User: The target is nitrogen regulatory protein P-II from Alphaproteobacteria: MTAFELSLHRLRKIEIVVRAEDHHMVEDLLEASGIGGWTKIRDVAGMGHSGFHQGKTIFNDQTGLVMYVGVAESKVISDVARGLSRLFETRAGVTFLSDVEVIRSDYFATHETVAR

The starting nanobody is: EVQLVESGGGVVQPGGSLRLSCAASGFTFIFFNLHWVRQAPGKGPEWVSSISWFENTTLYADSVKGRFTISRDNSKNTLYLQMNSLRPEDTALYYCARTIFRLNPPGLTMEDFTYSSQGTLVTVSS

In silico complex, binder last:
Amino acid sequence: MTAFELSLHRLRKIEIVVRAEDHHMVEDLLEASGIGGWTKIRDVAGMGHSGFHQGKTIFNDQTGLVMYVGVAESKVISDVARGLSRLFETRAGVTFLSDVEVIRSDYFATHETVAR
Amino acid sequence: EVQLVESGGGVVQPGGSLRLSCAASGFTFIFFNLHWVRQAPGKGPEWVSSISWFENTTLYADSVKGRFTISRDNSKNTLYLQMNSLRPEDTALYYCARTIFRLNPPGLTMEDFTYSSQGTLVTVSS
Repeated sequence: MTAFELSLHRLRKIEIVVRAEDHHMVEDLLEASGIGGWTKIRDVAGMGHSGFHQGKTIFNDQTGLVMYVGVAESKVISDVARGLSRLFETRAGVTFLSDVEVIRSDYFATHETVAR
Repeated sequence: EVQLVESGGGVVQPGGSLRLSCAASGFTFIFFNLHWVRQAPGKGPEWVSSISWFENTTLYADSVKGRFTISRDNSKNTLYLQMNSLRPEDTALYYCARTIFRLNPPGLTMEDFTYSSQGTLVTVSS
């Protein structure tokens, strides 16, 4: 089966896991990036390794985690990652980056939205 | 809710100095580009200066270069504008504003800025 008329577009995916109490910082960063949208997954659980210096605190703290999944052009995702590197200097969290193909690329287009 | 509150305006003689402040709340200050915009009586809004969120890169309108200095203190969620060598044409209501990462002054309109409705009045007169 060929998907001849199926337009697949390469984009970047970012997955962000933070403590639920820090949700507003991540949401502000995502808004500031101009990313077209994200999915928020509540009530996430996780376990850290000894190399992740907040991992035991996340797991042993019994604090709820939230996860964000966003897909956008590489430059947008890079800016989000830069903001996360600053955030993670003082807040617990982890992020994962990967390449993806999407079917509806216009759905993930960056919106030039200024928070007003 | 997002709030930007300006202060530090006043009446000053030509050649004088003022320092404006903008206190921010309701958002994560470090993730936004910040700007000063002014509006003279009877005129449209004019961009004055910007400071970027990550590298603190500064930009100035030609009319204020060398006289005005923008800065930010992320620990206090405060934006500043040091105004020196003030001229009568600097008389205006000054607003602070924020934009997302990619929106920089070239090509921006006043609709692109998020700012409070109050502003702080600067009057430069003899």

Structures and binding effects here are model predictions, so experiments might show otherwise.

Numbering sequentially along each chain, what do the binder swaps F101M and R102S do together?

Expert: The pair is predicted to be helpful. Like the phenylalanine, M101 lies against target L29, A32, S33 and D79 and shares a backbone hydrogen bond with A32. S102 gives up the arginine's salt bridge to D79, which now meets binder W53. Neither swap can take the credit alone, and both enter the parent sequence.

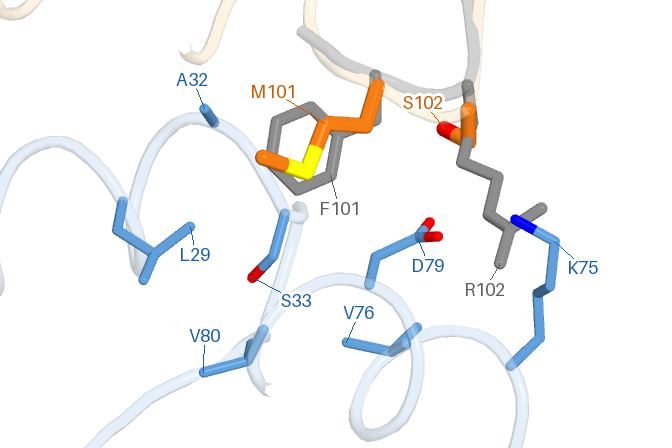
F101M and R102S near target L29, A32, S33 and D79, with old side chains gray, new ones orange and target residues blue. Each close-up shows one of several predicted models, with close polar atoms joined by dashes; the text goes by what most predictions agree on, which may be fewer bonds.

User: What about T28K?

Expert: It is expected to hurt badly. Binder T28 sits against target D28 and hydrogen-bonds to it, partly through the backbone. With lysine, the binder cannot be placed reliably. A positive charge might seem to suit aspartate, but the long chain probably cannot reproduce threonine's close fit.

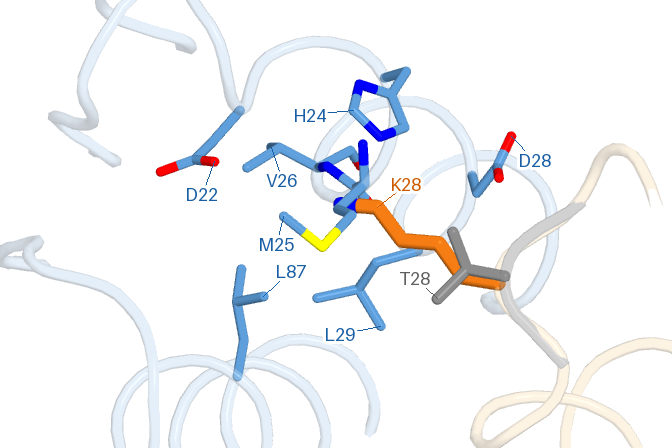
T28K laid onto the earlier design's pose, near target H24, M25 and D28.

User: And T28V with F31W?

Expert: This design is computed to be unfavorable. V28 keeps the backbone bond to target D28 and touches M25, but lacks the hydroxyl for the second bond. W31 retains phenylalanine's contacts with target D28, L29 and G83, adding L87 and a hydrogen bond to the M25 backbone. Target R86 gains a backbone bond from binder W53 but loses its packing with F54. The missing hydroxyl or the bulkier ring could be responsible.

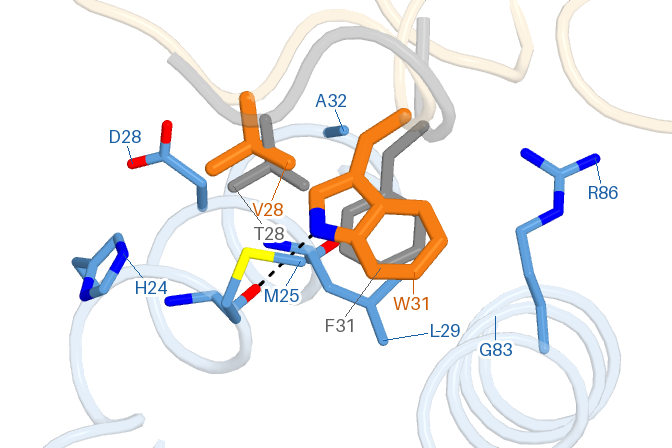
T28V and F31W beside target M25, D28, L29 and G83.

User: How does I100L fare?

Expert: It is predicted to be harmless, with no gain. Both isomers rest against target A32, suggesting that this small contact is indifferent to where the side chain branches. The parent sequence keeps I100.

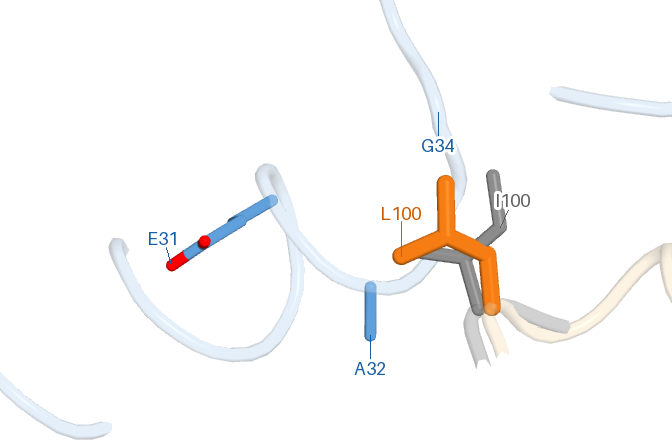
I100L beside target E31, A32 and G34.

User: What happens with F31T?

Expert: The swap is predicted to be very harmful. Binder F31 spans target D28, L29 and G83, and with threonine no dependable binding arrangement emerges. A short, polar side chain probably cannot cover the helical surface that the ring does.

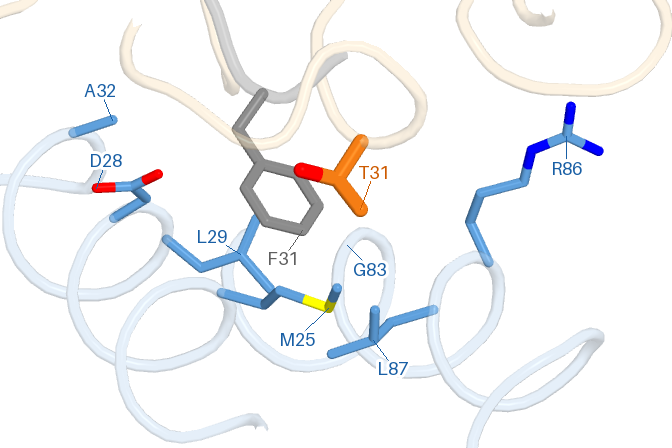
F31T among target D28, L29, A32 and G83.

User: What does N104L do?

Expert: It is computed to be favorable and joins the parent sequence. Neither asparagine nor leucine makes lasting contact with the target here. Binder T28 picks up a contact with target M25, but the contacts offer no direct explanation for the gain.

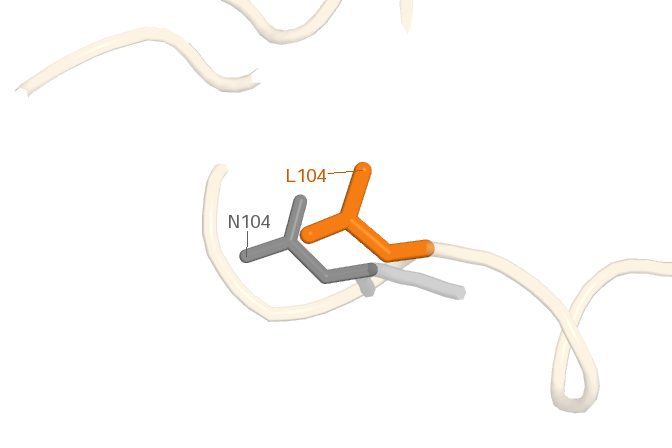
N104L, with no target residue close enough to draw.

User: How about F27E?

Expert: This one is computed to be strongly unfavorable. Binder F27 only grazes target D28, and glutamate only brushes H24 and D28, so little contact is lost. The new negative charge may be repelled by D28, or the ring may support the binder loop carrying T28 and F31.

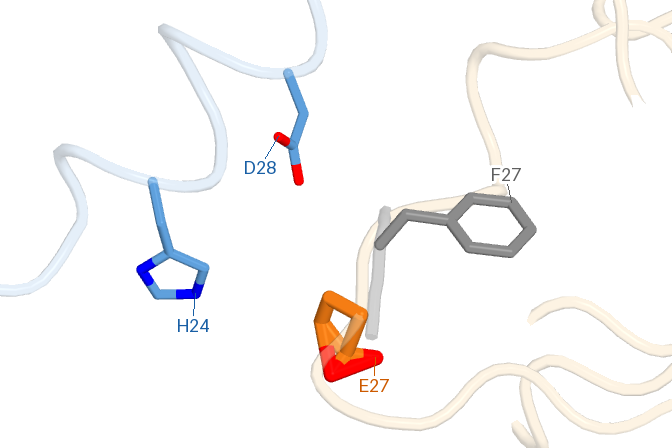
F27E near target H24 and D28.

User: What if F31Y and F54I are combined?

Expert: Together they are expected to hurt a great deal. Y31 stays against target D28 and L29 and hydrogen-bonds to the M25 backbone, but loses G83. I54 keeps target R82 while losing both packing and a backbone bond with R86. Binder T28 also loses its backbone bond to target D28, although M101 gains contact with target L29. Accommodating the tyrosine hydroxyl may disturb the fit, but this design alone cannot separate the swaps.

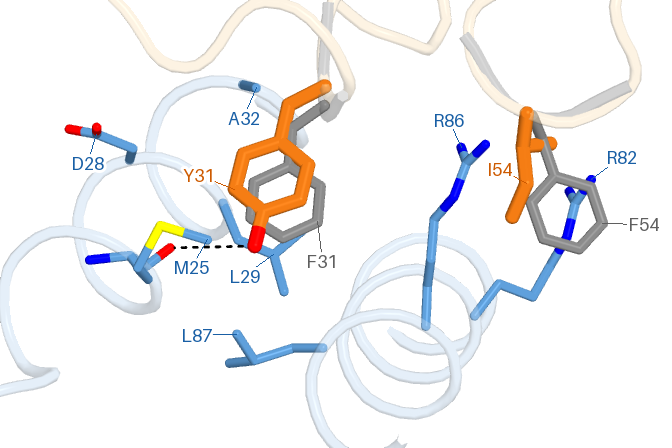
F31Y and F54I with target M25, D28, L29, R82 and R86.

User: And I100G with M101F?

Expert: The combination is predicted to be harmful. Glycine hardly reaches target A32, where isoleucine makes steady contact. F101 keeps methionine's backbone bond and its contacts with target A32, S33 and D79, and adds L29. Glycine may loosen the loop, or methionine may fit better than the rigid ring, or both.

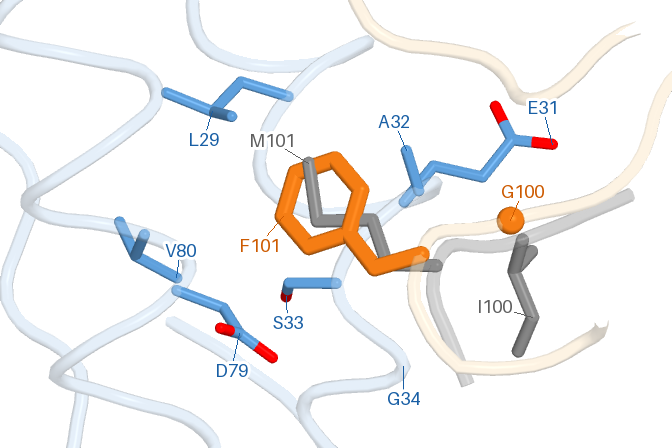
I100G and M101F beside target L29, A32, S33 and D79.

User: What is the effect of F27W?

Expert: It is expected to help, and the parent sequence takes it up. Tryptophan, like phenylalanine, merely skims target D28, so the contacts don't explain the result. Taken with F27E, it suggests that a large aromatic residue suits this position, perhaps by bracing the binder's own loop.

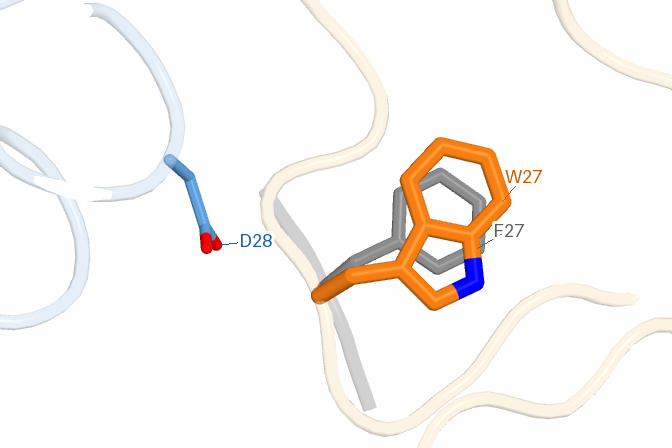
F27W near target D28.

User: How do F31V and M101H fare together?

Expert: They are computed to be highly unfavorable. V31 holds on to target L29 but loses D28 and G83. H101 scarcely meets target A32, losing methionine's backbone bond and its contacts with S33 and D79. The binder shifts position, and its I30 comes against target R86. Shrinking one hydrophobic anchor while making another more polar probably unseats it, though each swap's share is unknown.

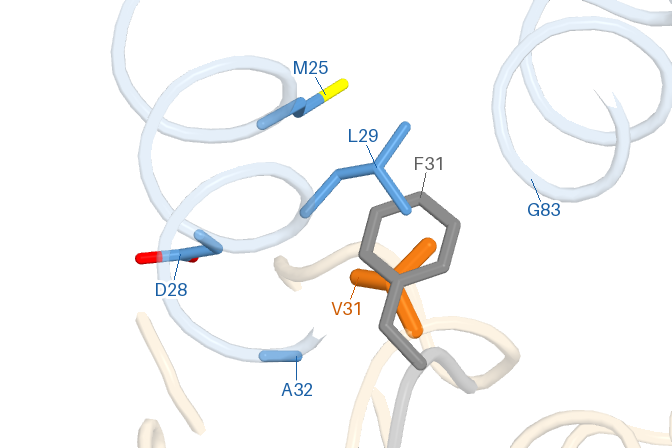
F31V among target D28, L29, A32 and G83.

User: What about F54I alone?

Expert: It is predicted to be harmless, and the parent sequence stays as it is. Isoleucine still lies against target R82 and R86, though the backbone bond to R86 disappears. This points to F31Y, or the pairing, as the likely trouble in the earlier design with both swaps.

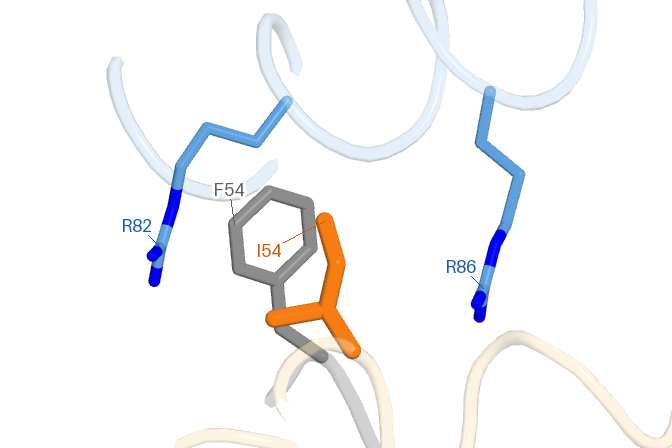
F54I beside target R82 and R86.

User: And I100K?

Expert: The swap is computed to be neutral, so I100 stays. Lysine touches target A32 as isoleucine does, presumably through its hydrocarbon stem, and forms no salt bridge with nearby target E31.

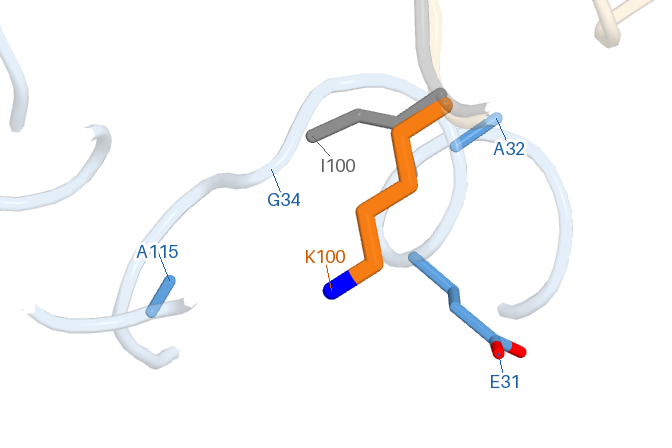
I100K near target E31, A32 and G34.

User: What does F54Y do?

Expert: It is expected to make little difference and is not kept. Tyrosine preserves the packing against target R82 and R86 and the backbone bond to R86. Its added hydroxyl finds no new partner on the target.

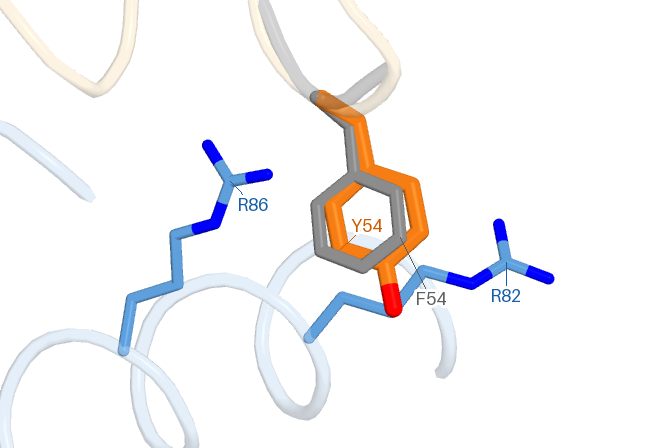
F54Y beside target R82 and R86.

User: How about F54Q?

Expert: It is predicted to be harmless, without displacing the parent sequence. Glutamine makes only glancing contact with target R82 and R86 and loses the backbone bond. However, binder I30 now leans on R86 and binder E55 forms a salt bridge with it, which may compensate.

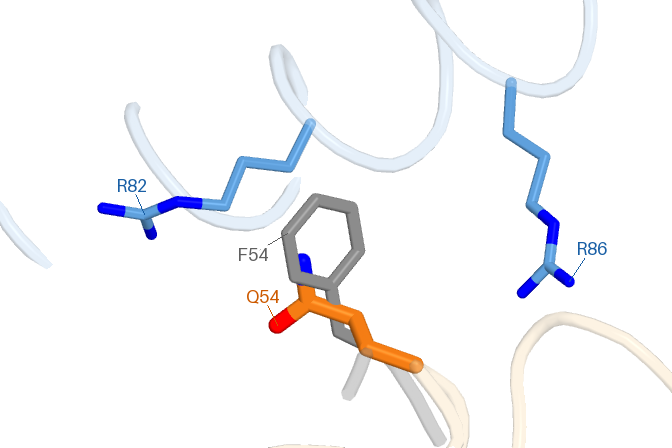
F54Q near target R82 and R86.

User: Which design ranks highest overall?

Expert: The one carrying F27W, F101M, R102S and N104L, which is computed to be far more favorable than the start and has a confidently modelled interface: EVQLVESGGGVVQPGGSLRLSCAASGWTFIFFNLHWVRQAPGKGPEWVSSISWFENTTLYADSVKGRFTISRDNSKNTLYLQMNSLRPEDTALYYCARTIMSLLPPGLTMEDFTYSSQGTLVTVSS

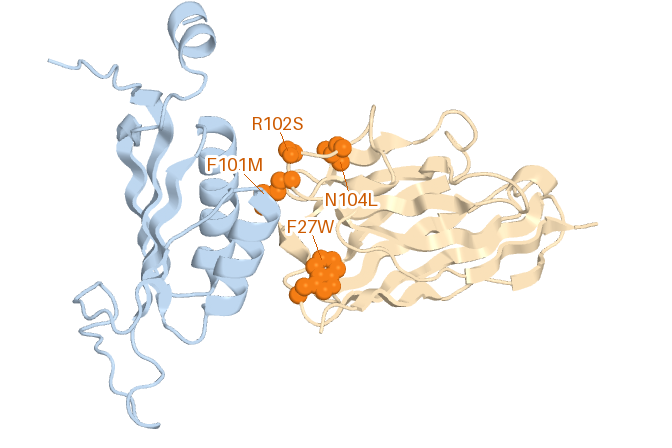
The whole final complex, with the target pale blue, the binder pale orange and side chains that differ from the start as orange spheres.

User: What does this target want from a binder?

Expert: The predictions favor a close fit on its helical surface, around D28 to S33 and D79 to R86. On the binder, that means a small hydrogen-bonding threonine at 28 for target D28, phenylalanine at 31 across target D28, L29 and G83, and methionine at 101, alongside S102, against target A32, S33 and D79. Binder F32 covers target A32, W53 covers target D79, R82 and G83, and R98 pairs with target E31, although no swap tests these three.

The predictions also favor W27 and L104, which make little or no contact. Binder position 54 accepts aromatic, aliphatic or polar side chains, and 100 accepts isoleucine, leucine or lysine. They disfavor glutamate at 27, lysine at 28, and the pairing of G100 with F101. Every design that replaces F31 is predicted to be worse, though only F31T tests that position alone.